Biochemist: The target is a bacterial Cu-Zn superoxide dismutase: MRKIILSSLLVASFSLGANLEIFDPKAQDEYLIINMEILDKNANKNAGEVVAIQTPYGVAFYPNLQGLESGIHGFHIHENADCGATDKGLGMKAGGHWDPEKTDAHSSPWDDKGHKGDLPPLYVEKDGKANNPVLAPKIKTLDELKNHALMIHFGGDNHSDHPTVLGGGGARMACGVIK

The starting design is a 75-residue minibinder: MKKEDIERMVRNLKKQKERGHTPEDMLEYALDQFKDKKDLEKFLKSFKSRKEAEDFIHDAPSDKIEKFFKEKFAR

This is the structural model for those sequences.
Amino acid sequence: MRKIILSSLLVASFSLGANLEIFDPKAQDEYLIINMEILDKNANKNAGEVVAIQTPYGVAFYPNLQGLESGIHGFHIHENADCGATDKGLGMKAGGHWDPEKTDAHSSPWDDKGHKGDLPPLYVEKDGKANNPVLAPKIKTLDELKNHALMIHFGGDNHSDHPTVLGGGGARMACGVIK
Amino acid sequence: MKKEDIERMVRNLKKQKERGHTPEDMLEYALDQFKDKKDLEKFLKSFKSRKEAEDFIHDAPSDKIEKFFKEKFAR
């Protein structure tokens, strides 16, 4: 009663001939893998990786991250390839936002009035995962990224030094050295 | 501020303190949560100095921080 087990129901073993191709940034001729860690005073915690590829429109960053706080987060290249802490805080060995043109300003990722390292912000879903790519139009080649650090901040980014400096990102949530 | 945005901010502040972030960085994060200049000015006026705001954001229990923001800024 009630449970009809339709043993013949099963099995639509599916054709593997369907095209299941999903874009893979690691299928490009060149890419960088940036391993990211959530910063902690006791022990950093693996957050996954970001893959960077070169495109005609700038470098694109493809995150595959987990364990992050949900929301919109400041996402920047920092000067030094060192995610260590100083007496000023976690991740502070990375220094400031990468600013090779010495603009001394935080601005949007698509104008040249601010740091070259200012990227579009990172979106993190409610489950703590980040998988949405961003494009950095001011960074033209993968080689430019080497020997810097990729930083995710707790705060967002309003593309300005007002009302708070550096877009308001504040505390450094996660960091990865770009080799 | 929406109540759910305040709740998320308070969770993040708690995590920042637990992970060892500084009062300065935690205040910068809290200031970033304001989208309205009048609300930001009202927040700053609640404190006699930047240091007092830093100490409140870093040291107060999470339920007191949440109550403060909900009473003054929730819509």
């Amino acid at each position: 009663m009630r449970k009809i087990i339709l043993s013949s129901l099963l099995v639509a073993s599916f054709s593997l001939g369907a095209n299941l191709e999903i874009f893979d940034p690691k299928a490009q001729d060149e890419y960088l893998i940036i391993n990211m860690e959530i910063l902690d005073k006791n022990a950093n915690k693996n957050a996954g990786e970001v893959v960077a590829i070169q495109t005609p429109y700038g470098v694109a960053f493809y995150p595959n991250l987990q364990g992050l706080e949900s929301g919109i987060h400041g996402f920047h290249i920092h000067e030094n390839a060192d995610c260590g802490a100083t007496d000023k805080g976690l991740g502070m060995k990375a220094g400031g936002h990468w600013d090779p043109e010495k603009t001394d300003a935080h601005s949007s990722p698509w104008d040249d009035k601010g740091h070259k390292g200012d990227l579009p912000p990172l979106y993190v879903e409610k489950d703590g995962k980040a998988n949405n790519p961003v494009l950095a139009p001011k960074i033209k080649t993968l080689d430019e990224l080497k020997n810097h650090a990729l930083m995710i901040h707790f705060g967002g980014d309003n593309h300005s030094d007002h009302p708070t400096v550096l877009g308001g990102g504040g505390a450094r949530m996660a960091c990865g050295v770009i080799k | 501020m929406k109540k759910e945005d305040i709740e998320r901010m308070v969770r993040n502040l708690k995590k920042q303190k637990e992970r060892g972030h500084t009062p300065e960085d935690m205040l910068e994060y809290a200031l970033d949560q304001f989208k309205d200049k009048k609300d930001l000015e009202k927040f700053l006026k609640s404190f006699k100095s930047r240091k007092e705001a830093e100490d409140f954001i870093h040291d107060a229990p999470s339920d007191k921080i949440e109550k403060f923001f909900k009473e003054k800024f929730a819509r």

How does it sit?

Structural biologist: All the structures and binding changes here are computed, not measured. Binder helix 1 lies against the target's E69 and F154, the following loop sets H21 against the target's L90 and F154, and helices 2 and 3 meet the target loop spanning G155 to A171. We'll call the running best design the template.

Biochemist: Binder R8 grazes target S70. If we introduce R8→Q, should we expect an improvement?

Structural biologist: No, expect no meaningful change, so the template stays. Glutamine only brushes target E69 and S70, apparently trading one marginal contact for another.

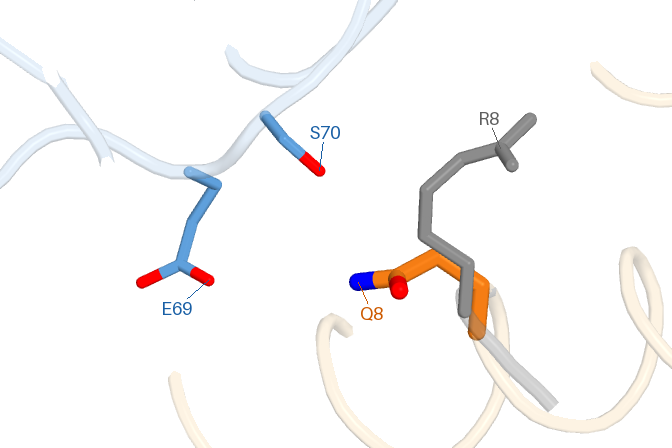
R8→Q near target E69 and S70, with the old side chain gray, the new one orange and target residues blue. Throughout, dashed lines are the polar contacts of just the one model drawn; the text follows the consensus of the predictions, so the two can differ.

Biochemist: Binder E18 brushes target K41, and binder Y29 rests on target F154 and G155. Binder R19 lies against target I38 and D40, with a salt bridge to E69 and a backbone hydrogen bond to K41. How do E18→L, R19→I and Y29→W together affect recognition?

Structural biologist: Predicted recognition suffers badly, and no reliable pose emerges. Losing the salt bridge or enlarging the aromatic ring could be responsible, but this round can't separate the mutations.

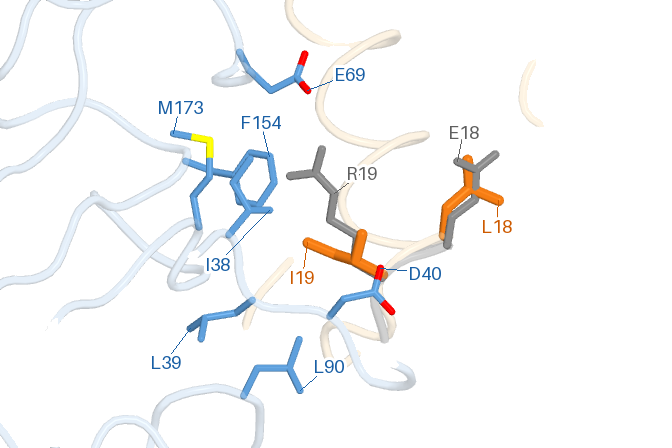
R19→I and E18→L laid onto the template's pose, near target I38, D40 and E69.

Biochemist: Binder K15, in helix 1, forms a salt bridge with target E69. Would K15→I make the binder better?

Structural biologist: Probably, yes, and it becomes the template. Isoleucine still touches target E69 and also reaches F154, which binder R19 now leaves. Nonpolar contact with that ring seems worth more than the lysine's charge pair.

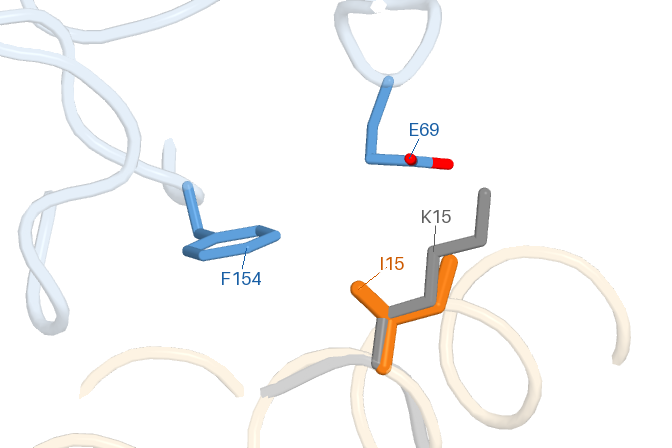
K15→I beside target E69 and F154.

Biochemist: Binder R11 has no steady partner, and L31 leans on target T164. Binder D32 touches target G168 and hydrogen-bonds to the G156 backbone. Tell me if R11→V, L31→S and D32→E compromise binding.

Structural biologist: No, predicted binding is intact, though no better, so the template stays. V11 and S31 make no lasting contact, while the longer E32 meets target T164 and G168 and bonds to the backbone of G169 and G170. Gains and losses may cancel.

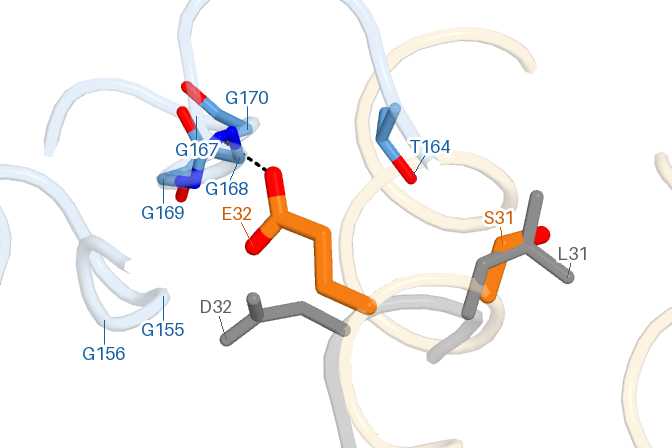
D32→E and L31→S near target G156, T164 and G168 to G170.

Biochemist: Binder G20, in the loop after helix 1, skims target K41 and L90. Is the G20→I variant a stronger binder?

Structural biologist: No, it's predicted to be far weaker, with no dependable placement. Those faint contacts hardly explain that. The turn may need glycine's backbone freedom, or lack room for a branched side chain.

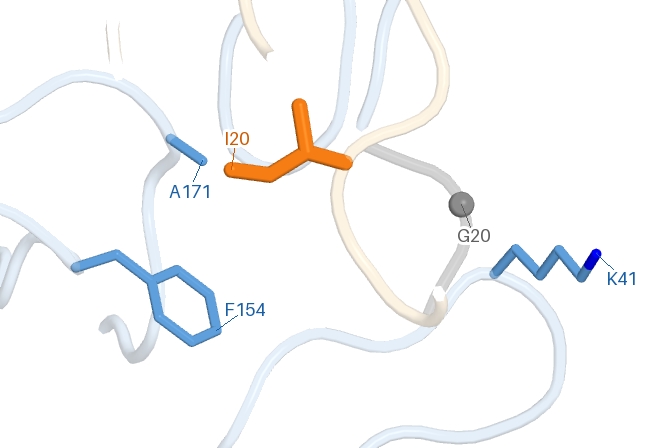
G20→I laid onto the template's pose, near target K41, F154 and A171.

Biochemist: Binder H21 nestles among target L90, F154, A171 and R172, while R19 holds target I38, D40, K41 and E69. Is R19→I with H21→M expected to enhance or reduce affinity?

Structural biologist: It's expected to reduce it sharply, leaving the pose uncertain. Two well-connected side chains go at once, so either loss could be responsible.

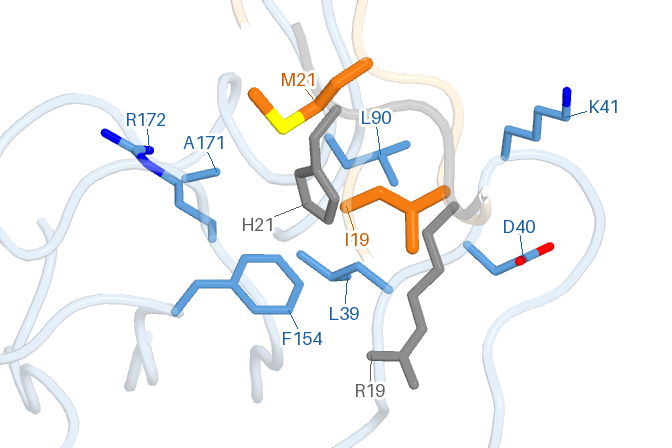
R19→I and H21→M near target D40, L90, F154 and R172.

Biochemist: Binder E28, in helix 2, grazes target G168 and G170. If we introduce E28→Q, plus R19→Q at that well-connected arginine, should we expect an improvement?

Structural biologist: No, expect a decline. Q28 only brushes target T164. Q19 keeps the backbone bond to target K41 but loses I38, D40 and the E69 salt bridge, suggesting that arginine's length and charge matter.

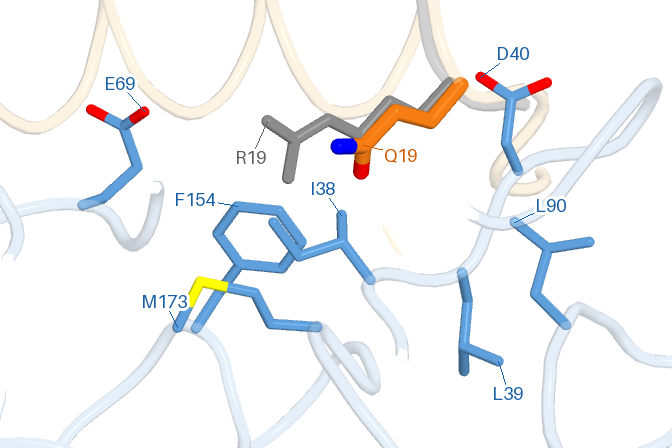
R19→Q near target I38, D40 and E69.

Biochemist: Binder Q16 lies against target F154 and A171, Y29 against target F154 and G155, and E28 at the interface's fringe. I wonder what Q16→E, E28→D and Y29→I do to recognition.

Structural biologist: It suffers greatly in the prediction, and no pose is trustworthy. A new charge beside target F154 could be costly, as could losing the tyrosine ring.

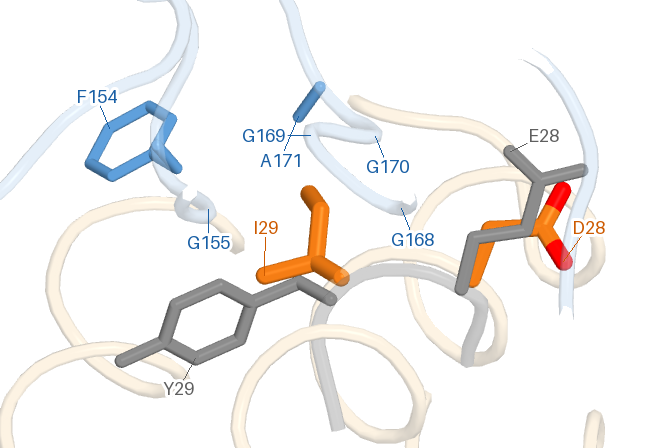
E28→D and Y29→I laid onto the template's pose, near target F154, G155 and A171.

Biochemist: Along binder helix 2, D25 touches target A171, Y29 target F154 and G155, and D32 target G156 and G168. Would D25→F, Y29→V and D32→Q make the binder better?

Structural biologist: Probably not; it looks far worse and can't be placed reliably. Replacing Y29 is again a suspect, though the other mutations may contribute.

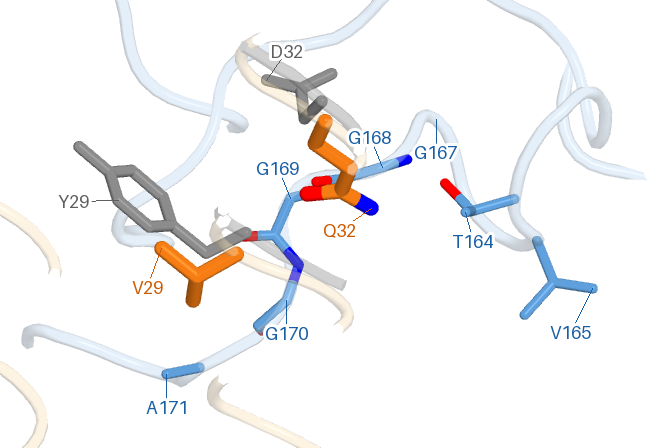
D32→Q and Y29→V laid onto the template's pose, near target T164, G168 and A171.

Biochemist: Binder I15 contacts target E69 and F154, R19 spans target I38, D40, K41 and E69, and L40 in helix 3 rests on target P163. Tell me if I15→L, R19→G and L40→I compromise binding.

Structural biologist: Yes, modelled binding is compromised, and the pose shifts. L15 misses target F154, G19 keeps only its backbone bond, and I40 just skims target P163 and T164. Binder R11 picks up a salt bridge to target E69, apparently too little to offset the lost packing.

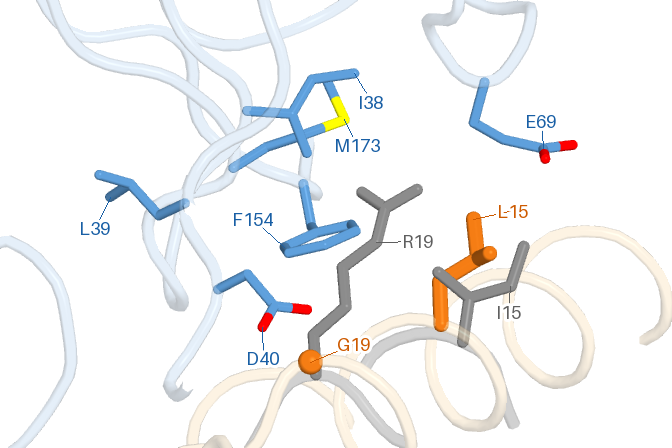
R19→G and I15→L near target I38, D40, E69 and F154.

Biochemist: Binder D25 sits against target A171, and L40 against target P163. Is the variant with D25→V and L40→R a stronger binder?

Structural biologist: No, it's predicted to bind about as well, so the template stays. Both contacts survive, and R40 hydrogen-bonds to target T164 and the P163 backbone. Binder L31 and D32 lose their respective holds on target T164 and G156, perhaps offsetting the gain.

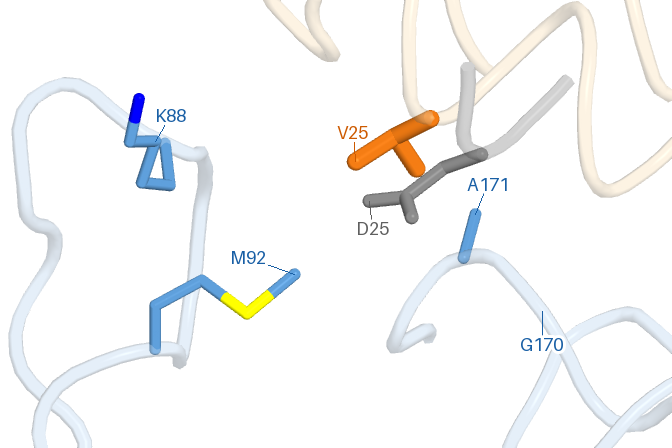
D25→V near target K88, G170 and A171.

Biochemist: Binder T22, in the loop, lightly touches target K88 and G89. Is T22→D expected to be affinity-enhancing or affinity-reducing?

Structural biologist: It's expected to be reducing. Aspartate brushes target D87, K88 and G89 without forming a salt bridge to the lysine. Repulsion from D87 is a plausible cause.

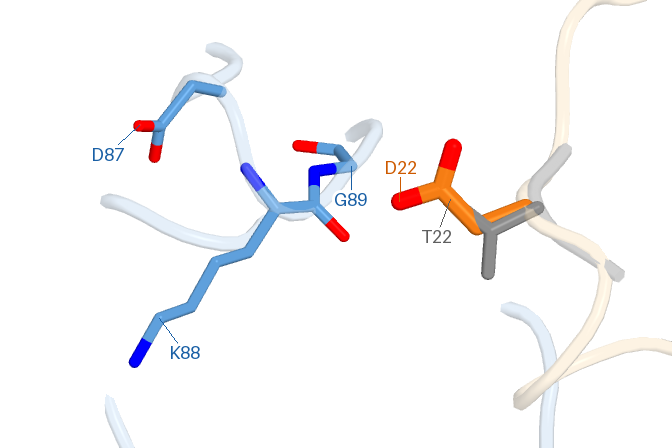
T22→D beside target D87, K88 and G89.

Biochemist: Binder I15 leans on target E69 and F154, and L40 on target P163. If we introduce I15→T and L40→Q, should the binder improve?

Structural biologist: No, expect a decline. T15 keeps both partners and hydrogen-bonds to target E69, but binder R19 loses its salt bridge there. Q40 trades target P163 for a bond to T164. The new polar contacts seem a poor exchange for nonpolar surface and the charge pair.

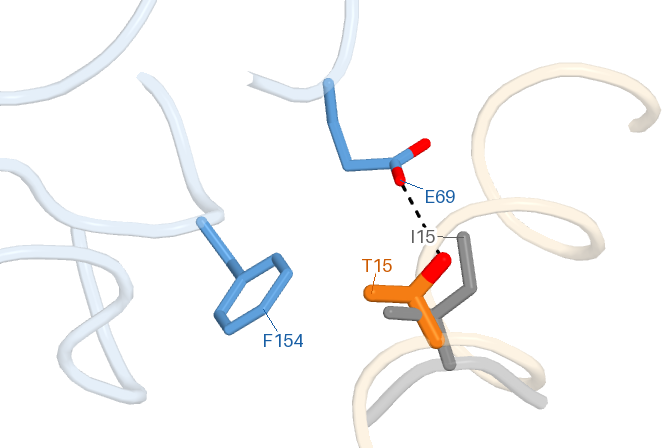
I15→T beside target E69 and F154.

Biochemist: Binder Y29 covers target F154 and G155. Can you help me understand how Y29→I alone affects recognition?

Structural biologist: Predicted recognition suffers severely, with no credible pose. This isolates the tyrosine, whose flat ring probably fits over that surface as a branched side chain cannot. The variant carrying tryptophan also fares badly, so aromaticity may not suffice, though other mutations cloud that comparison.

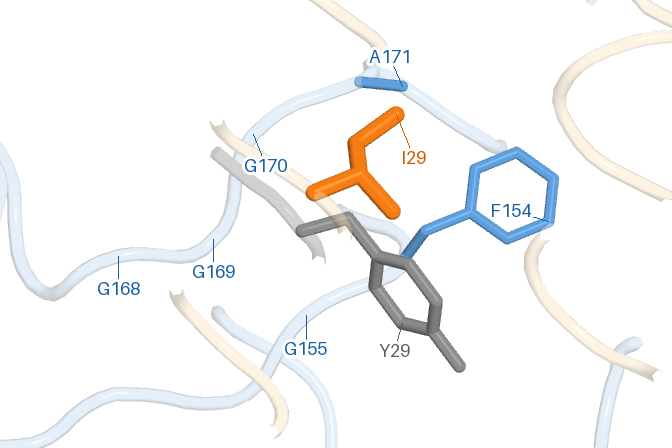
Y29→I laid onto the template's pose, near target F154 and G155.

Biochemist: Binder R8 grazes target S70, E18 grazes target K41, and D32 bonds to target G156 while touching G168. Would R8→K, E18→K and D32→S make the binder better?

Structural biologist: Probably, yes, and all three enter the template. K8 hydrogen-bonds to the backbone of target S70, and S32 to that of target G168, while K18 has no steady partner. The new bonds may explain the gain, but no single mutation can take the credit.

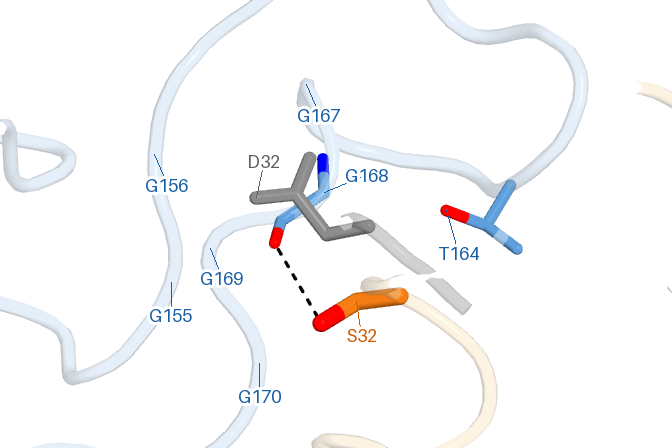
D32→S near target G156, T164 and G168.

Biochemist: Binder R19 still holds target I38, D40, K41 and E69, and G20 skims target K41 and L90. Tell me if R19→T with G20→A compromises binding.

Structural biologist: Yes, predicted binding is heavily compromised, and the pose is unresolved. Threonine lacks arginine's reach and charge, and even alanine might strain the turn. Either would fit the earlier rounds.

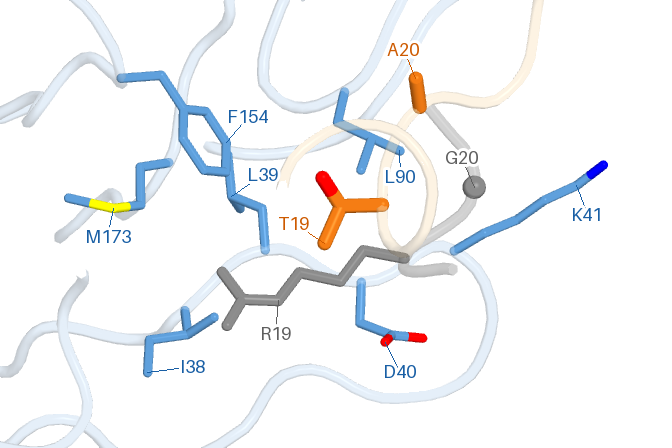
R19→T and G20→A laid onto the template's pose, near target I38, D40, K41 and L90.

Biochemist: Binder S32 bonds to the backbone of target G168, and K35, in the loop after helix 2, brushes target P163. Is the variant with S32→G and K35→S a stronger binder?

Structural biologist: Yes, it's predicted to be stronger, and it becomes the template. G32 only grazes target T164 and G168, and S35 target P163, so local contacts don't explain it. Elsewhere, binder Q16 and H21 regain target A171, and L40 settles on target P163. Smaller residues may let the binder seat more closely.

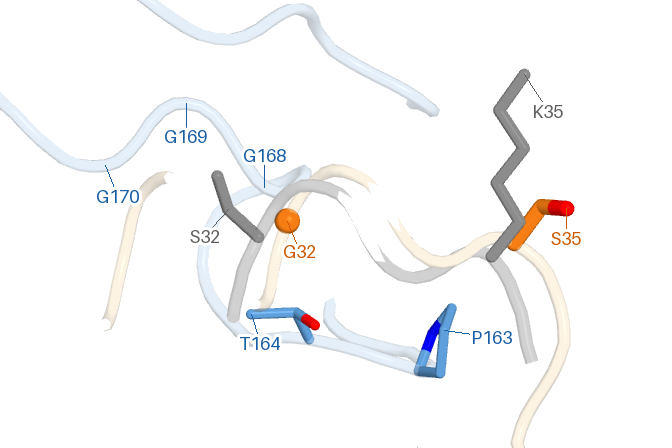
S32→G and K35→S near target P163, T164 and G168.

Biochemist: Which design is best overall?

Structural biologist: That template, which carries R8→K, K15→I, E18→K, D32→G and K35→S. It has a confidently modelled interface and is predicted to bind far better than the starting design.

Its sequence is: MKKEDIEKMVRNLKIQKKRGHTPEDMLEYALGQFSDKKDLEKFLKSFKSRKEAEDFIHDAPSDKIEKFFKEKFAR

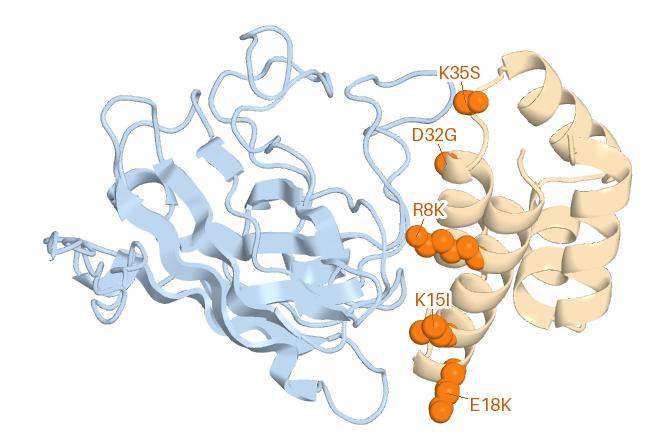
The final complex, with the target pale blue, the binder pale orange and side chains that differ from the start as orange spheres.

Biochemist: What does this target want from a binder?

Structural biologist: The predictions favor surrounding target F154 with binder N12, I15, Q16, H21 and Y29. The clearest evidence is for nonpolar isoleucine at 15 and tyrosine at 29. They also favor glycine at 20 and a long, positive arginine at 19 reaching target I38, D40 and E69, although R19 is never changed alone.

At the edges, lysine at binder position 8 and small residues at 32 and 35 do well in combination, while 25, 31 and 40 tolerate some change. The predictions argue against shortening R19, adding bulk at G20, replacing Y29 with a branched side chain, or putting a negative charge at 22 beside target D87.